Mutating a minibinder against flap endonuclease Xni

The target is the 5'-3' exonuclease domain of flap endonuclease Xni from Shewanella baltica. The site is a helical stretch bearing both hydrophobic and charged side chains, together with the loops around it. The binder has 86 residues in three helices.

Target sequence: ERSQFLDLMALAGDSGNKIPGIAGIGPKSAAELLKTFRSLPTLFSSLSNLGAKQAKKLAEGKEMARLSYKLAQLQTDLPLNINLKDFRVIDSL

Starting binder: SREEKKKQMKQLVKSFVSIAKKLEEVLEELMKAQEKGEISKKALKRALEYLEELEDIVKDMIELMKDFDDDELEEIVKFFIKLMNS

A model of the two together, with the target as the first chain:
């Protein structure tokens, strides 16, 4: 689903598309979190239900998740089928 | 006029490409810092500001595109690709 796709990108990121996500949260962990909490607002309001280490990662990474969500949203909403990764500042890296 | 709308669209594309290149540089900084377990709050703020500018430009581009036919859109796409590759 589109809404869960954006939530997944916000947490896990996508290095191929320069979407950073939250450090230490990979695709598997992000999918499990979204399966439990269904949405980012619910997840971030429910951090007390998580282990302290994971809650800390999510709390510290909340603004990176916000950035990553907006990047993924922009990427899906770009007109003319343009991808952000096509801007060639660091093509060889 | 139609020619002025095309000129306006090309100006939006120029702005988009310029800001997108700056955003991409900042994103690379953030991702490299993240590999070291670091978050630069200054770089994060800059990335969010550039992204908000891009969002506004995209909204303007989408609205203006409603007035173009397929041939005009193809012309704009070619211009966009030209700028991305320069």
């Amino acid at each position: 689903e589109r809404s869960q796709f954006l939530d997944l990108m916000a947490l896990a990121g996508d290095s191929g598309n320069k979407i950073p996500g939250i450090a230490g949260i990979g695709p598997k962990s992000a999918a499990e979190l979204l399966k439990t909490f269904r949405s980012l607002p619910t997840l971030f309001s429910s951090l007390s239900n998580l282990g302290a280490k994971q809650a800390k990662k999510l709390a510290e990474g909340k603004e990176m998740a916000r950035l990553s969500y907006k990047l993924a949203q922009l990427q899906t909403d770009l007109p003319l089928n343009i991808n952000l990764k096509d801007f060639r500042v660091i093509d060889s890296l | 006029s139609r020619e002025e709308k095309k000129k306006q669209m090309k100006q939006l594309v120029k702005s988009f490409v310029s800001i997108a290149k700056k955003l991409e540089e900042v994103l690379e900084e953030l991702m490299k810092a993240q590999e070291k377990g670091e978050i630069s709050k200054k770089a994060l703020k800059r990335a969010l500001e550039y992204l908000e500018e891009l969002e506004d430009i995209v909204k303007d581009m989408i609205e203006l595109m409603k007035d173009f036919d397929d041939d005009e859109l193809e012309e704009i796409v070619k211009f966009f690709i030209k700028l991305m590759n320069s």

All structures here are predicted, and the binding verdicts are computed from their interfaces rather than measured. Each variant is built on, and compared with, the working design, meaning the best so far. Target residues are labelled as such; all others belong to the binder.

1. Predicted binding verdict, K21M with M65L: steady. In helix 1, K21 only grazes target F87, whereas methionine rests on target V89. In helix 2, L65 covers target P79 and L80 as methionine did, so one flexible hydrophobic residue appears to stand in for another. Neither mutation is kept.

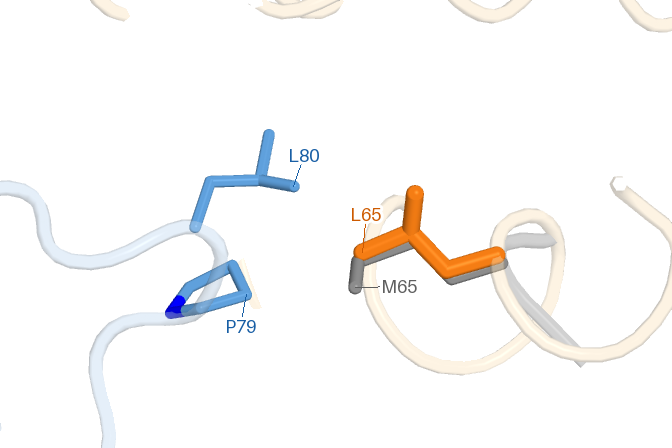
M65L beside target P79 and L80, with the old side chain gray, the new one orange and target residues blue. In every panel, a dashed line is a polar contact in that particular model; some don't hold up in repeat predictions, and the text doesn't count them.

2. Status of L27F with L51A: predicted affinity diminished versus the working design. Residue 27, in helix 1, leaves target L71 for target P20. In helix 2, L51 reached target K70, L71 and L74, but alanine reaches only the lysine. Both positions thus let go of target L71, and E24 loses its salt bridge to target K18. Either mutation could be responsible, and both are dropped.

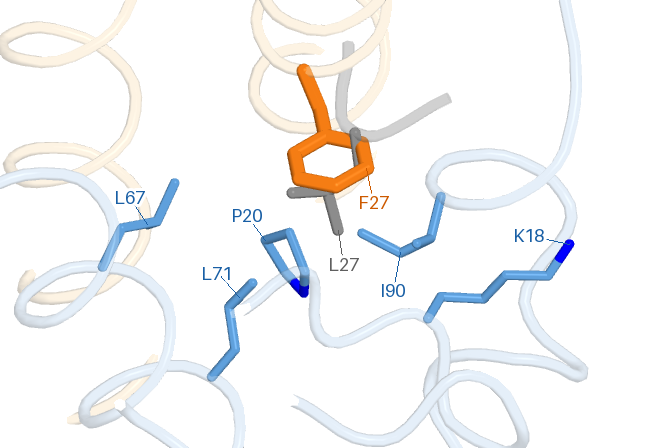
L27F with target K18, P20, L67 and L71.

3. A47L with L51F, computed call: far worse. A47 sat against target L67, one helical turn from L51 on target K70, L71 and L74. The variant yields no reliable bound structure, so its contacts cannot be read. Enlarging both residues may overfill the space between the binder and target helices. The pair is discarded.

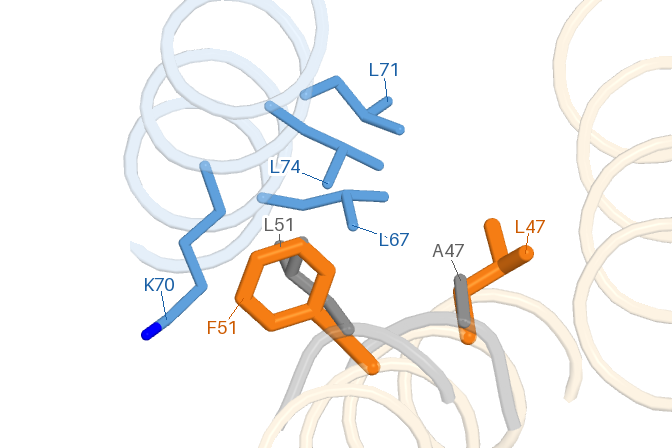
L51F and A47L with target L67, K70, L71 and L74.

4. After E25I and L51M, the predicted affinity is about the same. Position 25, in helix 1, has no consistent target contact with either side chain. M51 retains leucine's contacts with target K70, L71 and L74, probably because an unbranched chain adapts to the same space. The working design is unchanged.

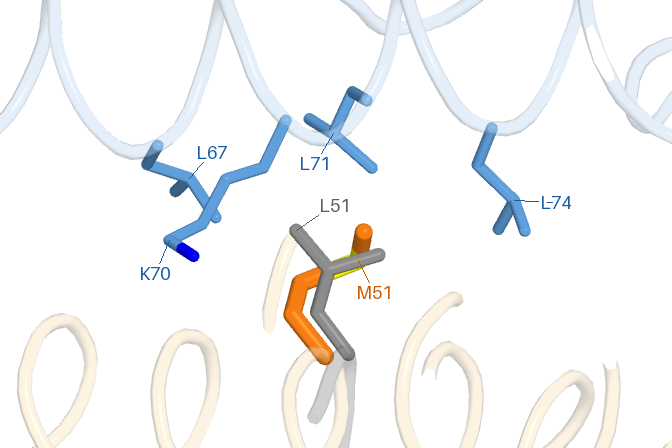
L51M with target L67, K70, L71 and L74.

5. Computed for K21R with I39F: essentially unaltered binding. Residue 21 stays peripheral, brushing target D91 instead of target F87. In the loop after helix 1, F39 lies on target M64 as isoleucine did, suggesting that this spot has room for a ring but little use for one. Neither is adopted.

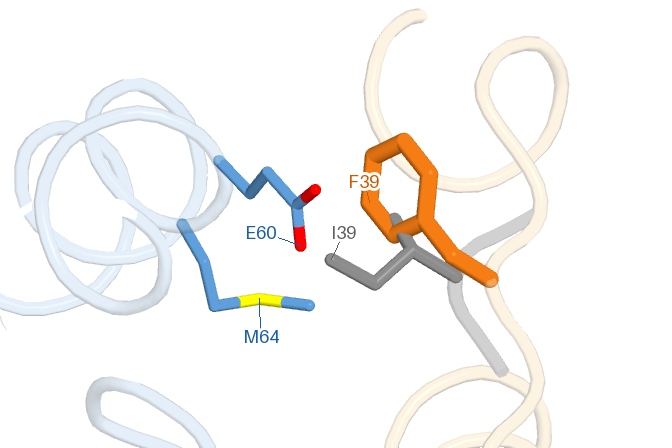
I39F near target E60 and M64.

6. Predicted binding verdict, F16E with A47G: worsened. F16, in helix 1, nestled against target L78 and F87, while glutamate finds no lasting partner. Glycine at 47 keeps only a faint touch on target L67. A charge is a poor match for a hydrophobic patch, and glycine tends to destabilize helices, so both are plausible causes. Both are left behind.

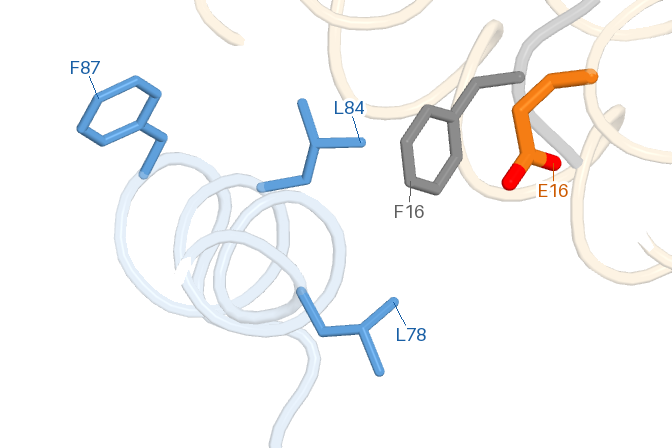
F16E with target L78, L84 and F87.

7. Status of L30M with L54F: predicted affinity greatly diminished. L30, in helix 1, contacted target M64, and L54, in helix 2, contacted target L74. The variant cannot be placed on the target with confidence. The new shapes may disturb the interface or the binder's own fold, but their effects cannot be separated. Both leucines stay.

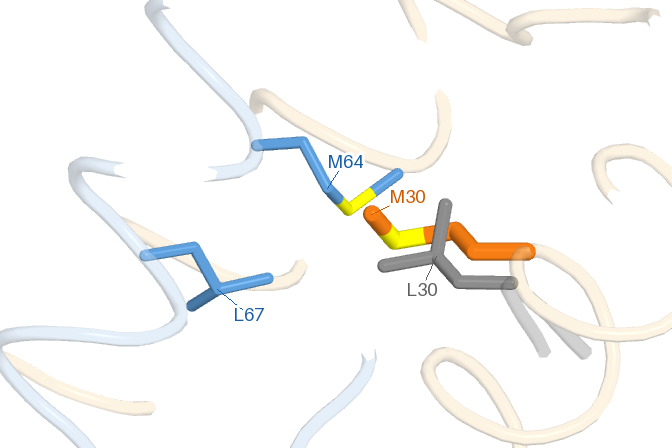
L30M with target M64 and L67.

8. I62V with M65F, computed call: worse. These helix 2 residues keep their partners, with 62 on target P79 and 65 on target P79 and L80. The contacts therefore do not explain the decline, and the variant is set aside.

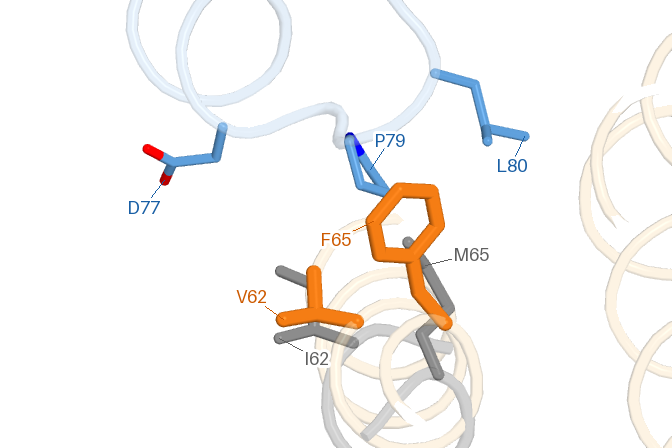
M65F and I62V with target D77, P79 and L80.

9. After L48T, the modelled affinity is about the same. In helix 2, leucine leaned on target L67, while the smaller, more polar threonine just skims target R66 and L67. Close packing at 48 seems dispensable, although a new contact between V58 and target P79 may compensate. L48 remains.

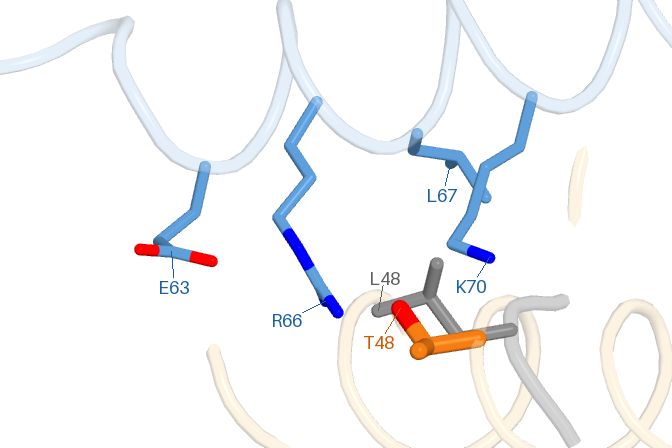
L48T with target E63, R66, L67 and K70.

10. Computed for L51V with I62H: tighter binding. Valine holds target K70 and L71 but no longer reaches target L74. H62 keeps isoleucine's contact with target P79 and adds a hydrogen bond to the backbone of target D77, while V58 and M61 also settle on that proline. Histidine may suit this loop because it can both pack and bond, though the pair shares the credit. This becomes the working design.

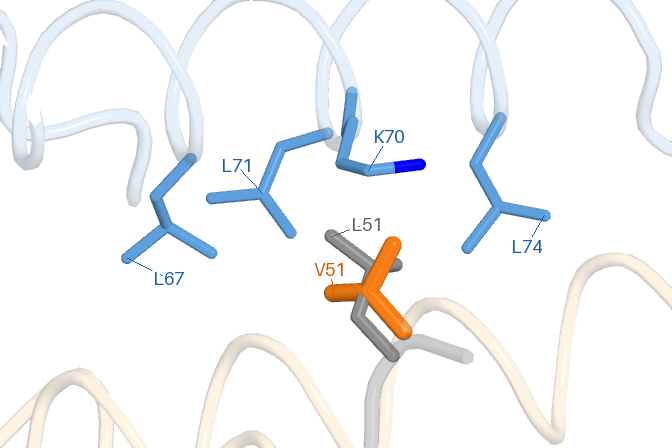
L51V with target L67, K70, L71 and L74.

11. Predicted binding verdict, Q34L: worsened. Late in helix 1, Q34 lay against target P20 and A23 and hydrogen-bonded to the backbone of target G21. Leucine cannot make that bond and contacts target M64 instead, while M31 loses target S15 and K18. The glutamine probably anchors this part of the binder to the target loop, and it is retained.

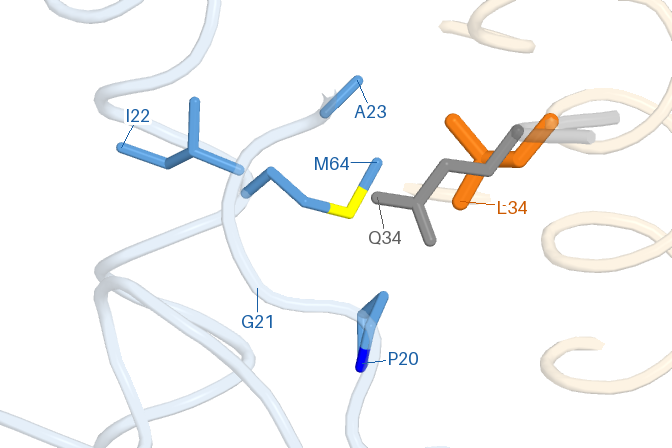
Q34L with target P20, G21, A23 and M64.

12. Status of E52D with V58S: predicted affinity roughly retained. In helix 2, the acid at 52 switches its salt bridge from target R66 to target K70. Serine only brushes target L74, D77 and P79, where valine packed. F16 and V17 lose target F87 as I81 gains it, so the changes may offset one another. Neither mutation is carried forward.

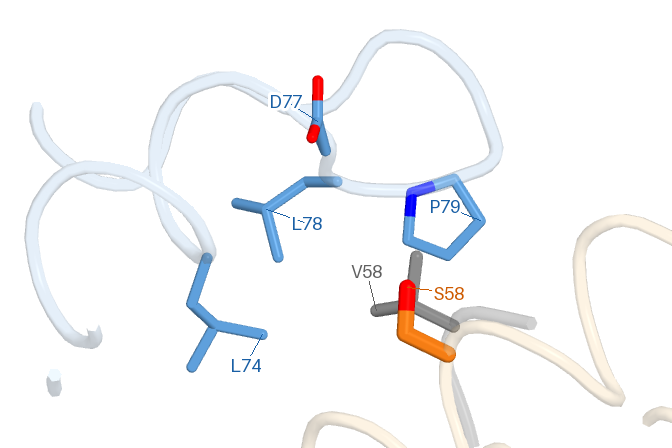
V58S with target L74, D77, L78 and P79.

13. L27F alone, computed call: worse. The ring again abandons target L71, this time for target P20 and L93. As in variant 2, E24 loses its salt bridge to target K18, and M31 loses target S15 and K18. Phenylalanine is sufficient for this disruption, perhaps because its bulk pushes helix 1 off the loop. L27 stays.

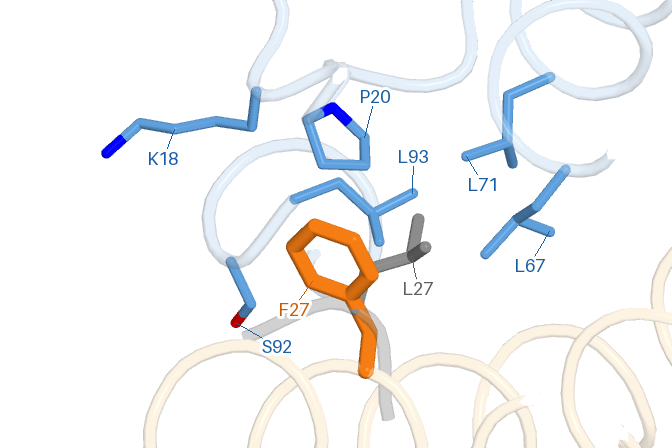
L27F with target K18, P20, L71 and L93.

14. After E25V and V51I, the expected affinity is about the same. Position 25 still has no regular target partner. Isoleucine adds target L67 to valine's contacts with target K70 and L71, while V58 loses target L74. Position 51 appears to accept several medium-sized hydrophobic residues. The working design stands.

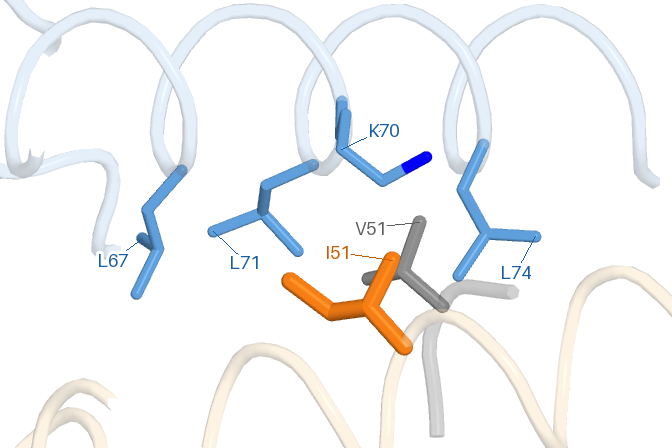
V51I with target L67, K70, L71 and L74.

15. Computed for V51L with V58H: much weaker binding. L51 regains target L74. H58 keeps target L74 and P79 but trades target D77 for L78, and the binder shifts on the target. Since leucine at 51 was accommodated in the starting design, crowding by the histidine is the likelier cause, though it is not tested alone. Both are rejected.

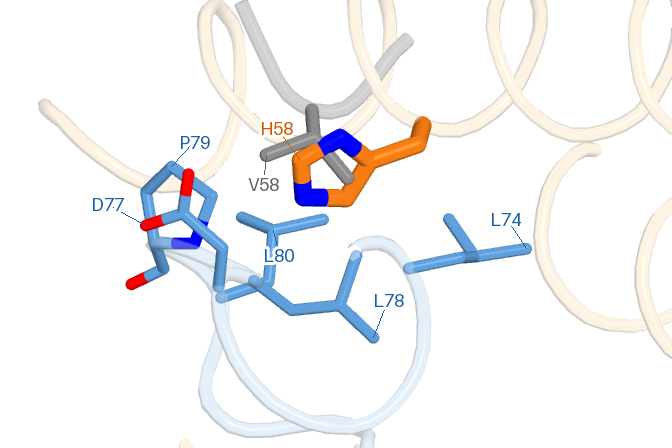
V58H with target L74, D77, L78 and P79.

16. Predicted binding verdict, M65E: improved. Methionine offered only nonpolar contact with target P79 and L80. Glutamate still lies on the proline and now hydrogen-bonds to the backbone of target L80, which M61 also reaches. The gain comes despite F16 and V17 losing target F87. A carboxylate can pair with an exposed backbone NH, which neither leucine nor phenylalanine could do here, and this may explain the benefit. E65 joins the working design.

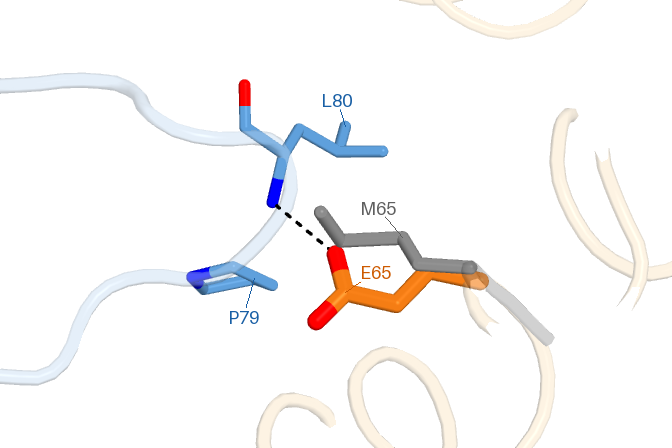
M65E with target P79 and L80.

17. Status of E55L with V58S: predicted affinity improved over the working design. In helix 2, E55 formed a salt bridge with target K70, while leucine spreads across target K70, Q73 and L74. E52 takes over the bridge, leaving target R66. S58 keeps target P79 but releases target L74, which F16 now contacts. V58S brought no gain in variant 12, hinting that the leucine matters more, though the backgrounds differ. Both are carried forward.

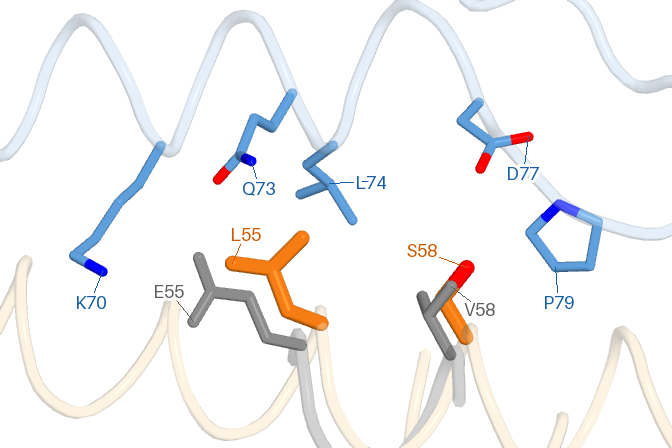
V58S and E55L with target K70, Q73, L74 and P79.

18. E28D with E38K, computed call: no real difference. In helix 1, aspartate forms a salt bridge with target K18, which E28 was only grazing. Loop residue 38 has no stable target contact with either charge. The added bridge may count for little because exposed ion pairs compete with water. Neither mutation is kept.

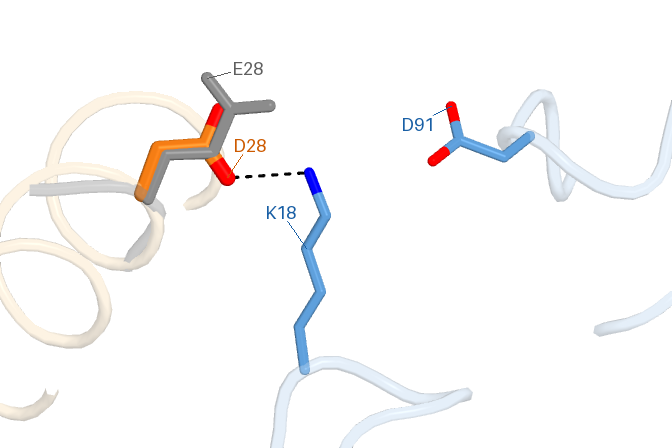
E28D with target K18 and D91.

19. After M9H and E52Q, the predicted affinity is lower. Residue 9, in helix 1, loses its slight contact with target L80. Q52 replaces the salt bridge to target K70 with a neutral hydrogen bond. M61 also loses target P79 and L80, and H62 loses a hydrogen bond to target D77. Either the missing charge or the loosened loop could account for the decline. Both mutations are dropped.

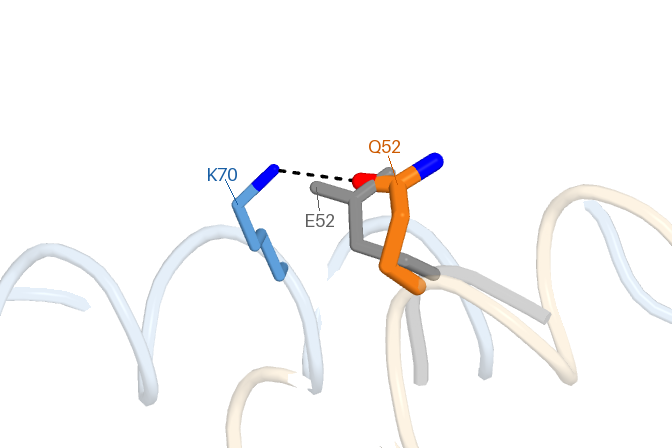
E52Q with target K70.

The best design overall is variant 17, carrying L51V, E55L, V58S, I62H and M65E, all in helix 2. It is predicted to bind far better than the start, with a confidently modelled interface.

Final binder: SREEKKKQMKQLVKSFVSIAKKLEEVLEELMKAQEKGEISKKALKRALEYVEELLDISKDMHELEKDFDDDELEEIVKFFIKLMNS

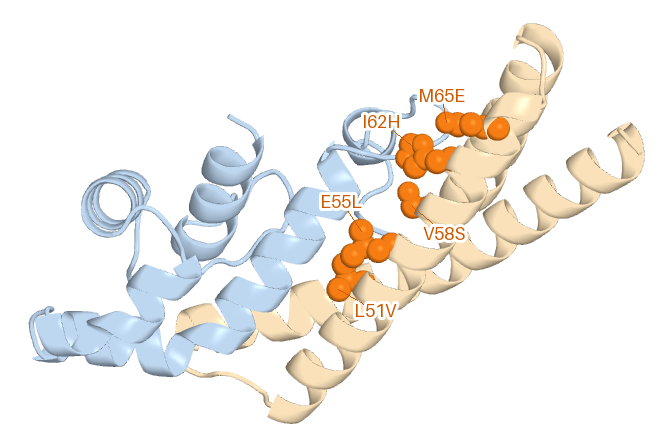
The final complex, with the target pale blue, the binder pale orange and side chains that differ from the start as orange spheres.

The predictions favor a close-fitting hydrophobic face along target M64, L67, L71 and L74, supplied by L27, I39, L44, A47, V51, L54 and L55. Position 51 accepts valine, isoleucine, leucine or methionine. With leucine at 55, the favored design has an acid at 52 to pair with target K70. In helix 3, I76, V77, F80, I81 and M84 cover the hydrophobic patch of target L80, I82 and F87.

At the loops, the predictions favor polar side chains that reach the target backbone: Q34 to target G21, H62 to target D77 and E65 to target L80. Beside them, M31 packs against target S15, K18 and P20, E24 pairs with target K18, and a small residue at 58 fits against target P79.

The clearest mutations to avoid are L27F and Q34L, each predicted to weaken binding alone. Aromatic rings at 51, 54 or 58, a charge at 16 and removal of the charge at 52 are also suspect, though each was tested only alongside another mutation. The changes tried at 21, 25, 28, 38, 39 and 48 offer no predicted gain.